Side-chain substitutions in a minibinder against a Halomicrobium cupin

The target was a Cupin 2 conserved barrel domain protein from Halomicrobium. Its site consisted mostly of strands and loops, with aromatic side chains set among many charged ones. Everything said here about structures and binding outcomes was computed, not measured.

Target sequence: MDDRIVDSDSLDWEAHDHGDRAFRGRRFTRASAASELGCSLYEIEPGKRGWPAHYHEGNEEAMFVLDGSATLWLGGDREERDLEAGDFAVFPRGEDGQHELEAGPDGLRYLAMSTMYDPDITVYPDNDAVGVFAGSPPGGDESERRLSKYLDADAEVPYWDGGDGGSQREE

Starting binder, 71 residues: SNAMKLIEVVYANSDPGDKEARENVLEVLLRDAPNAGDPETQAKIRRVLELMAAGDNNSAYKLAMEILEEP

Modelled complex:
């Protein structure tokens, strides 16, 4: 098998079905020789949402709509945009690249793309959570990970007293 | 709860069977489940990890939410 070429139909779907979220993906990067490009095929069920609203600090993301339609909430202001087949959207590093999708009445099928820089931090504002990754970014080779954690965004330890786990007050 | 919000993120972003996701979920459940000290709840936590290891993240997620919602 030449791992520079992947037939998408040879991959199993990885499905996520949690409340208002119902989507599935095929991850090409991990199934191929790719190391610097992230790429996945996703489908979101009609009227359902995909990934939790998020952005990356270390990597740029993008998407291309193959079929269907979606509502996109973009940036920290959550500006509403309508997407349809043929649209390309880029999600820069930082809050300007914050995004969440809801599929239209016919669903959404799209190609997701990213850079694969290491390390990375993901921010999930609606979940008050951050992801931290070193060794390999999200979607990369798990065997290379030295750090991979999702943490409460408000969990802080003081620099000099870092063992007590209490909240820190600033003056 | 913050634990439920965090678990949503872990499951949405993890591949089926991801060992790091299982460790993250275990840490959250042991820390934040209201009945984490009960043998019955600990058996449910082990079942969550077994479902994740088998690649059934959807069932694992549902059980994790039930554990966190226990009175």
């Amino acid at each position: 098998m030449d791992d520079r070429i992947v037939d998408s139909d040879s991959l199993d779907w990885e499905a996520h079905d949690h409340g208002d979220r119902a989507f599935r993906g095929r991850r090409f990067t991990r199934a191929s020789a790719a190391s610097e490009l992230g790429c996945s095929l996703y489908e979101i069920e009609p009227g359902k949402r995909g990934w939790p609203a998020h952005y990356h600090e270390g990597n740029e993301e993008a998407m291309f709509v193959l079929d269907g339609s979606a509502t996109l909430w973009l940036g920290g202001d959550r500006e509403e945009r309508d997407l349809e087949a043929g649209d390309f959207a880029v999600f820069p590093r930082g809050e300007d690249g914050q995004h969440e999708l809801e599929a239209g009445p016919d669903g959404l099928r799209y190609l997701a793309m990213s850079t694969m820089y290491d390390p990375d931090i993901t921010v999930y504002p609606d979940n008050d959570a951050v992801g931290v990754f070193a060794g390999s970014p999200p979607g990369g080779d798990e065997s290379e990970r030295r750090l991979s954690k999702y943490l409460d965004a408000d969990a802080e330890v003081p620099y000099w007293d870092g063992g007590d786990g209490g909240s820190q007050r600033e003056e | 709860s913050n634990a439920m919000k965090l678990i949503e993120v872990v499951y949405a972003n993890s591949d089926p069977g991801d060992k790091e996701a299982r460790e993250n979920v275990l840490e959250v459940l042991l820390r934040d489940a209201p009945n984490a000290g009960d043998p019955e709840t600990q058996a449910k936590i082990r079942r969550v990890l077994e479902l994740m290891a088998a690649g059934d993240n959807n069932s694992a997620y549902k059980l994790a939410m039930e554990i966190l919602e226990e009175p």

Each round modified the best design so far, and substitutions were carried forward only where stated.

Round 1 put alanine in place of Glu8, a residue in the binder's first helix that formed a salt bridge with target Arg21 and a hydrogen bond with target Asn127. Predicted binding was weaker. The variant could not be placed reliably on the target, probably because a methyl group can supply neither polar interaction.

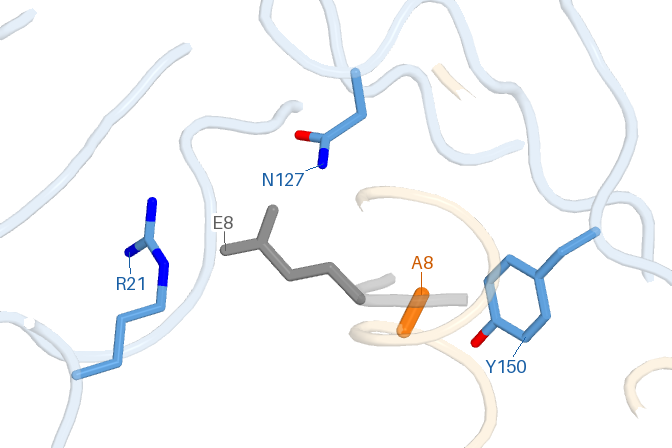
Alanine in place of Glu8, overlaid on the earlier pose near target Arg21, Asn127 and Tyr150, with the old side chain gray, the new one orange and target residues blue. The close-ups each come from a single predicted structure, whose polar contacts are dashed; only those that persist from model to model count as bonds in the text.

Round 2 tried serine in place of Tyr61, which rested against target His18 from the fourth helix. This variant underperformed in silico. Its position was uncertain, and serine was presumably too short to replace the contact between the rings.

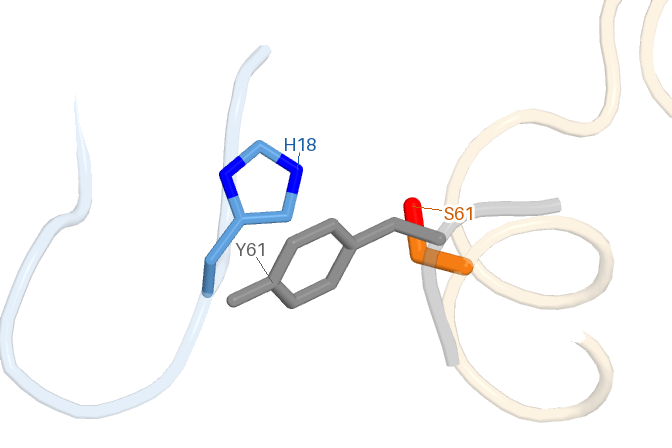
Serine in place of Tyr61, overlaid on the earlier pose near target His18.

Round 3 combined leucine in place of Ala12, which sat in the first helix against target Trp51 and Pro52, with valine in place of Asp18, a loop residue touching the similarly charged target Glu142. The result was a poorer predicted binder, with no dependable binding arrangement. Leucine may have crowded a snug spot, but neither substitution was tested alone.

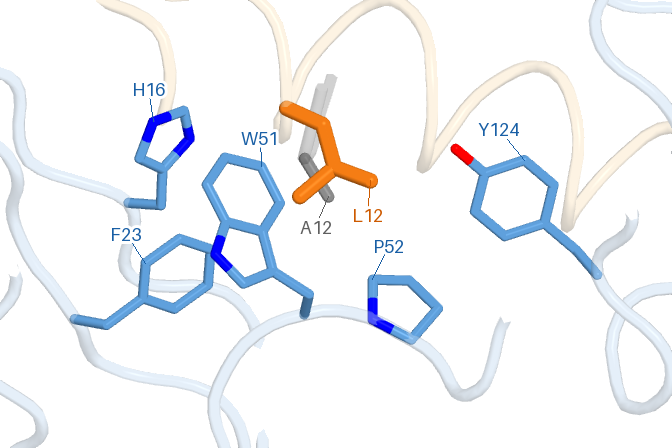
Leucine in place of Ala12, overlaid on the earlier pose near target His16, Phe23, Trp51, Pro52 and Tyr124.

Round 4 put leucine in place of Asn13, a first-helix residue that lay against target Trp51, Tyr124 and Tyr150 and hydrogen-bonded to Tyr124. This was predicted to destabilize the complex, and no clear placement emerged. Leucine is similar in size but nonpolar, suggesting that the hydrogen bond mattered despite the aromatic surroundings.

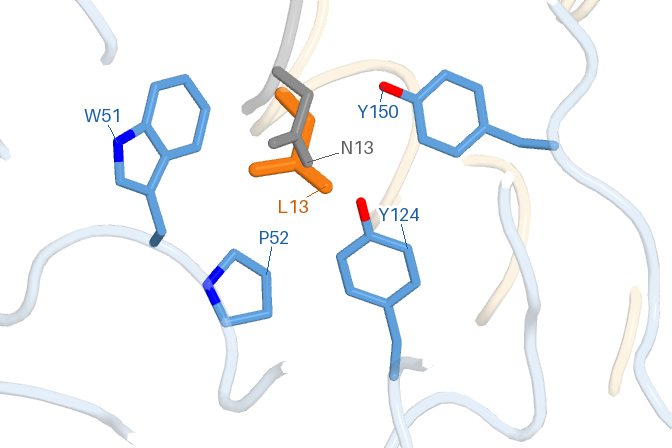
Leucine in place of Asn13, with target Trp51, Pro52, Tyr124 and Tyr150.

Round 5 tested threonine in place of Lys5, in the first helix. The lysine contacted target Asn127, with a backbone hydrogen bond as well, and formed a salt bridge with target Asp128. Predicted binding was weaker, and the binder's placement was unresolved. The lost charge could have contributed, as could the poor fit of a beta-branched residue in a helix.

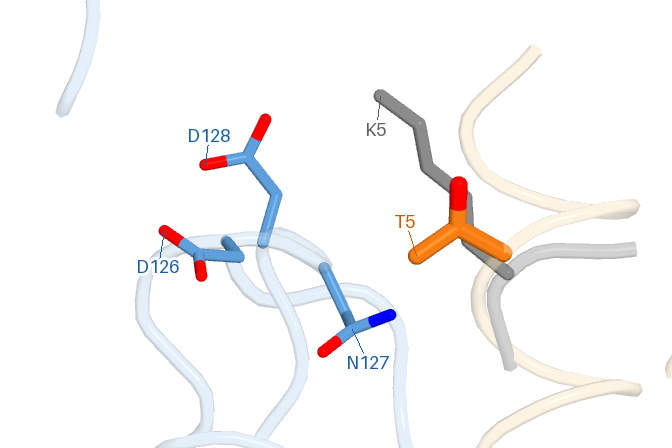
Threonine in place of Lys5, with target Asp126, Asn127 and Asp128.

Round 6 paired arginine in place of Asn2, in the first helix, with alanine in place of Ser14, in the following loop. Asn2 only grazed target Asp128 and Asp152, as Ser14 did target His16. The pair outperformed the start by a wide margin in silico, and both were carried forward. Arg2 lay against target Asp152 and formed a salt bridge with target Asp154, while Ala14 made no consistent contact. A positive charge reaching this acidic patch was a plausible explanation, although the two effects were not separated.

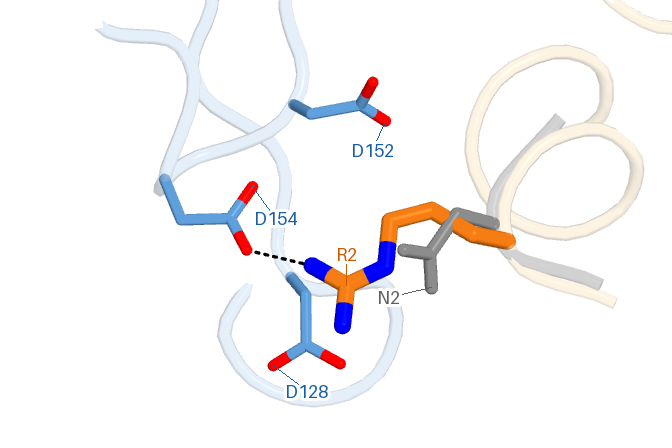
Arginine in place of Asn2, with target Asp128, Asp152 and Asp154.

Round 7 put serine in place of Lys5, which still engaged target Asn127 and Asp128. Predicted binding was essentially unchanged, and lysine stayed. Serine preserved the Asn127 interactions without the salt bridge, so that bridge seemed dispensable here. Threonine's earlier result may therefore have reflected its branching, or the different design it was tested in.

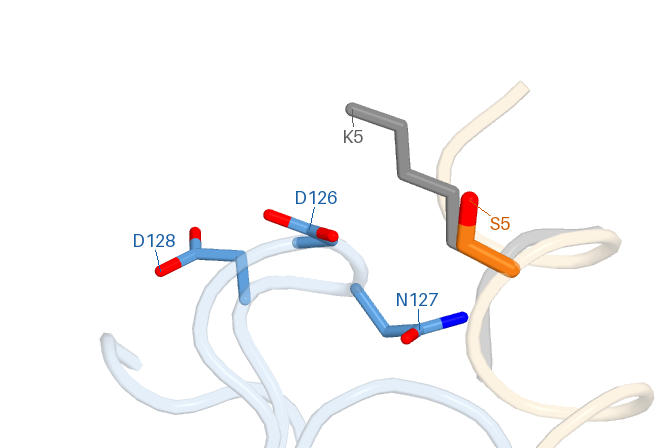
Serine in place of Lys5, with target Asp126, Asn127 and Asp128.

Round 8 tried alanine in place of Val9, which nestled against target Tyr124, Asn127 and Tyr150 from the first helix. The variant was a far poorer predicted binder and had no trustworthy placement. Shortening the side chain probably left a gap in the hydrophobic packing against the tyrosines.

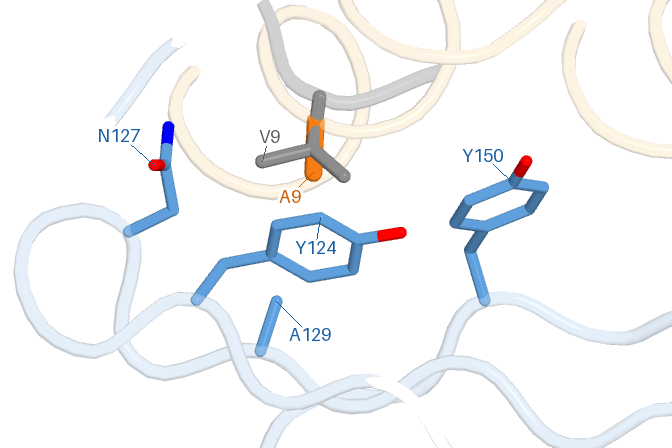
Alanine in place of Val9, with target Tyr124, Asn127, Ala129 and Tyr150.

Round 9 introduced phenylalanine in place of Leu6, a first-helix residue touching target Tyr150 and Leu151. It underperformed in silico. The ring kept those partners and also reached target Ala129 and Asp152, but binder Arg2 rearranged its contacts, Lys5 lost its salt bridge and Val10 left target Tyr150. The extra bulk may have unsettled its neighbors.

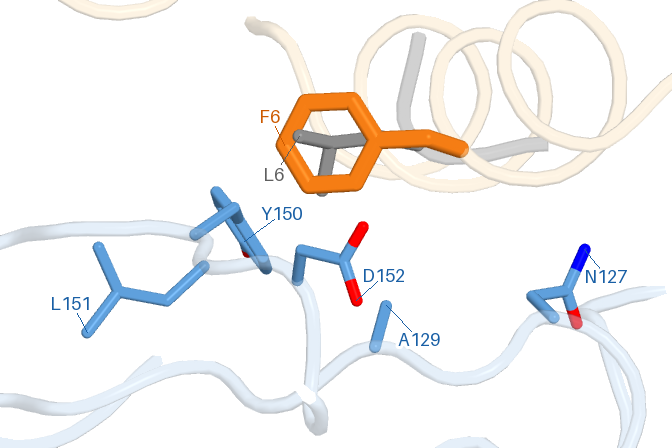
Phenylalanine in place of Leu6, with target Asn127, Ala129, Tyr150, Leu151 and Asp152.

Round 10 combined serine in place of Ala12, still against target Trp51 and Pro52, with histidine in place of Asn13, which by then hydrogen-bonded to target Tyr124 and Tyr150. Predicted binding was much weaker. Ser12 kept the packing and added a backbone hydrogen bond to target His16. His13 touched target Trp51 and both tyrosines but no longer bonded to Tyr150. That loss, or the cost of burying serine's hydroxyl, might have been responsible.

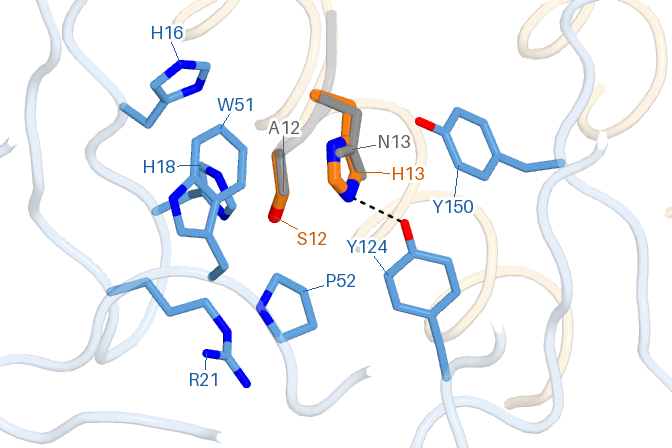
Serine in place of Ala12 and histidine in place of Asn13, with target residues including His16, Trp51, Pro52, Tyr124 and Tyr150.

Round 11 put serine in place of Asp15, a loop residue that formed salt bridges with target Arg27 and Arg30 while lying close to target Glu14 and Glu142. The substitution was predicted to stabilize the complex and was kept. Ser15 hydrogen-bonded to target Glu14, Arg30 and Glu142. A neutral hydroxyl likely suited this mixed patch because it could pair with either charge without repelling the glutamates.

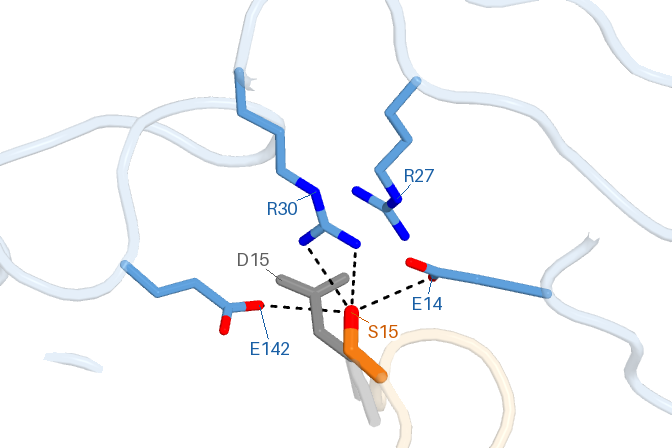
Serine in place of Asp15, with target Glu14, Arg27, Arg30 and Glu142.

Round 12 tested phenylalanine in place of Tyr11, a first-helix residue with a backbone hydrogen bond to target His16. This gave a better predicted binder, which became the best design so far. The backbone bond persisted, and binder Asn58 gained a hydrogen bond to target His18. The benefit may have been indirect, since the residue's own contacts did not explain it.

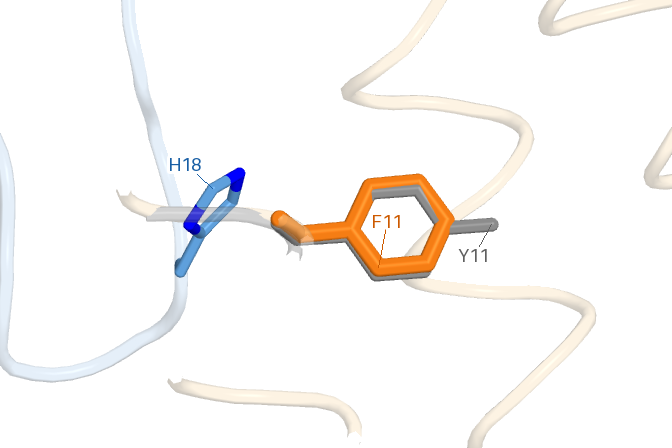
Phenylalanine in place of Tyr11, with target His18.

Round 13 tried lysine in place of Ala14, which only brushed target His16 from the loop. The variant underperformed heavily in silico. Lysine hardly touched the target either, but binder Glu8 lost contact with target Pro52, and hydrogen bonds disappeared from binder Asn13 to target Tyr150 and from binder Asn58 to target His18. The long, charged side chain may have disturbed how the binder sat.

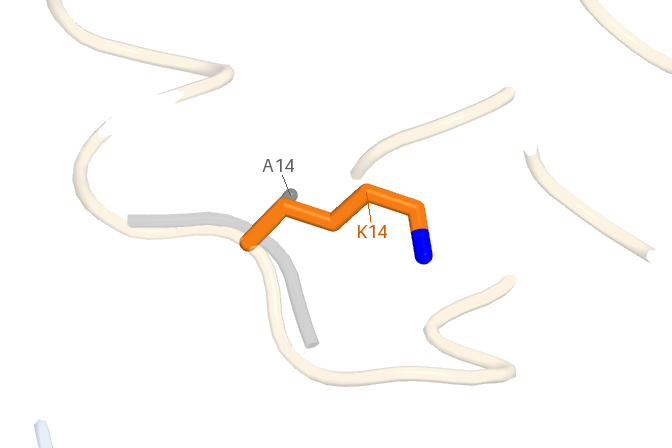
Lysine in place of Ala14, with no target residue near enough to draw.

Round 14 paired tyrosine in place of Lys5, the partner of target Asn127 and Asp128, with histidine in place of Asp18, near target Glu142. Together they were predicted to destabilize the complex greatly. Tyr5 kept the Asn127 interactions without the salt bridge, and the new histidine leaned on Glu142. Binder Ala12 gained a backbone bond to target His16 but left Trp51, and contacts from binder Glu8 to target Pro52 and binder Asn58 to target His18 were lost. Since serine at position 5 had been tolerated, these wider shifts seemed a likelier cause than the missing bridge, though either substitution could have produced them.

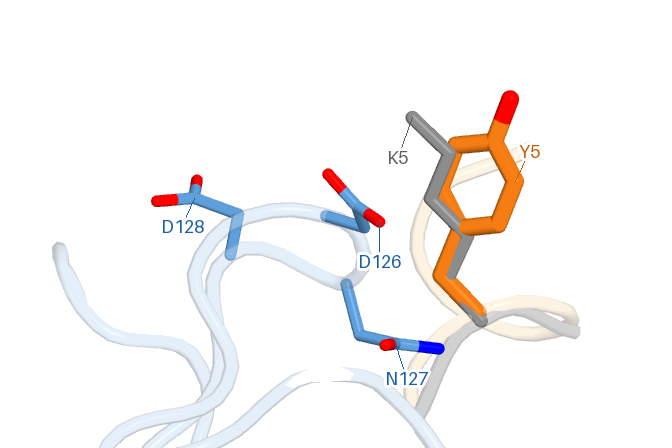
Tyrosine in place of Lys5, with target Asp126, Asn127 and Asp128.

Round 15 put methionine in place of Leu6, still against target Tyr150 and Leu151. Predicted binding was weaker. Like phenylalanine, methionine also reached target Ala129 and Asp152. Meanwhile binder Ala12 and Asn13 stopped packing against target Trp51, and binder Asn24 lost its hydrogen bond to the backbone of target Tyr150, although new contacts formed with target Arg21 and Trp51. Both replacements suggested that a longer reach here cost fit elsewhere.

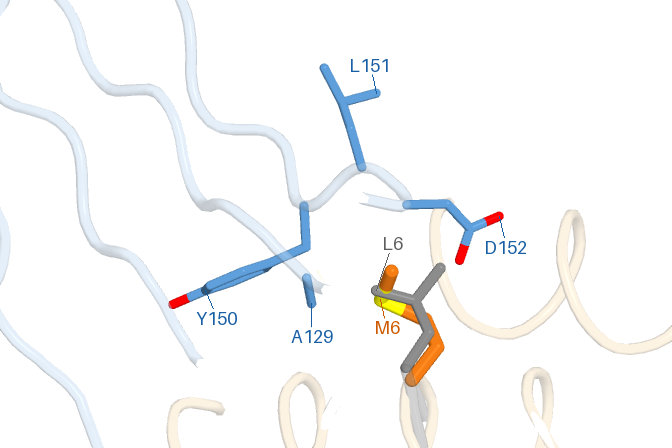
Methionine in place of Leu6, with target Ala129, Tyr150, Leu151 and Asp152.

The best design overall came from round 12. It carried Arg2, Phe11, Ala14 and Ser15, and its predicted binding was far stronger than that of the start.

Its sequence: SRAMKLIEVVFANASPGDKEARENVLEVLLRDAPNAGDPETQAKIRRVLELMAAGDNNSAYKLAMEILEEP

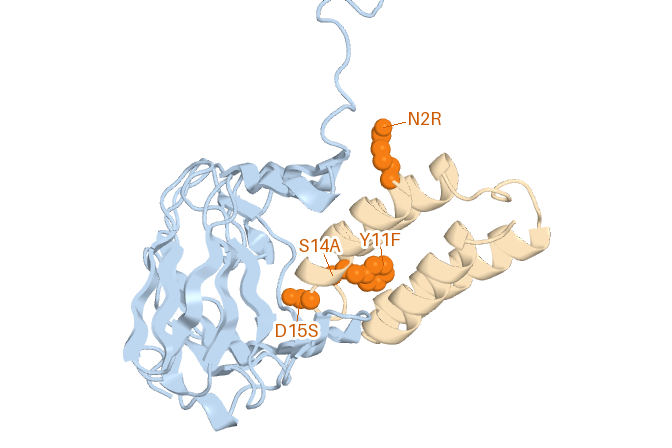
The whole final complex, with the target pale blue, the binder pale orange and side chains that differ from the start as orange spheres.

For this target, the predictions favored a first helix fitted closely to the aromatic patch of Trp51, Tyr124 and Tyr150. On the binder, that meant leucine at position 6, valine at 9, a hydrogen-bonding asparagine at 13 and probably a small alanine at 12, supported by glutamate at 8 facing target Arg21 and tyrosine at 61 against target His18. They also favored a neutral hydroxyl at 15, phenylalanine over tyrosine at 11, and arginine at 2 together with alanine at 14. Position 5 accepted lysine or serine. The predictions argued against trimming positions 8, 9 or 61, extending position 6, and placing threonine at 5, leucine at 13, lysine at 14 or aspartate at 15.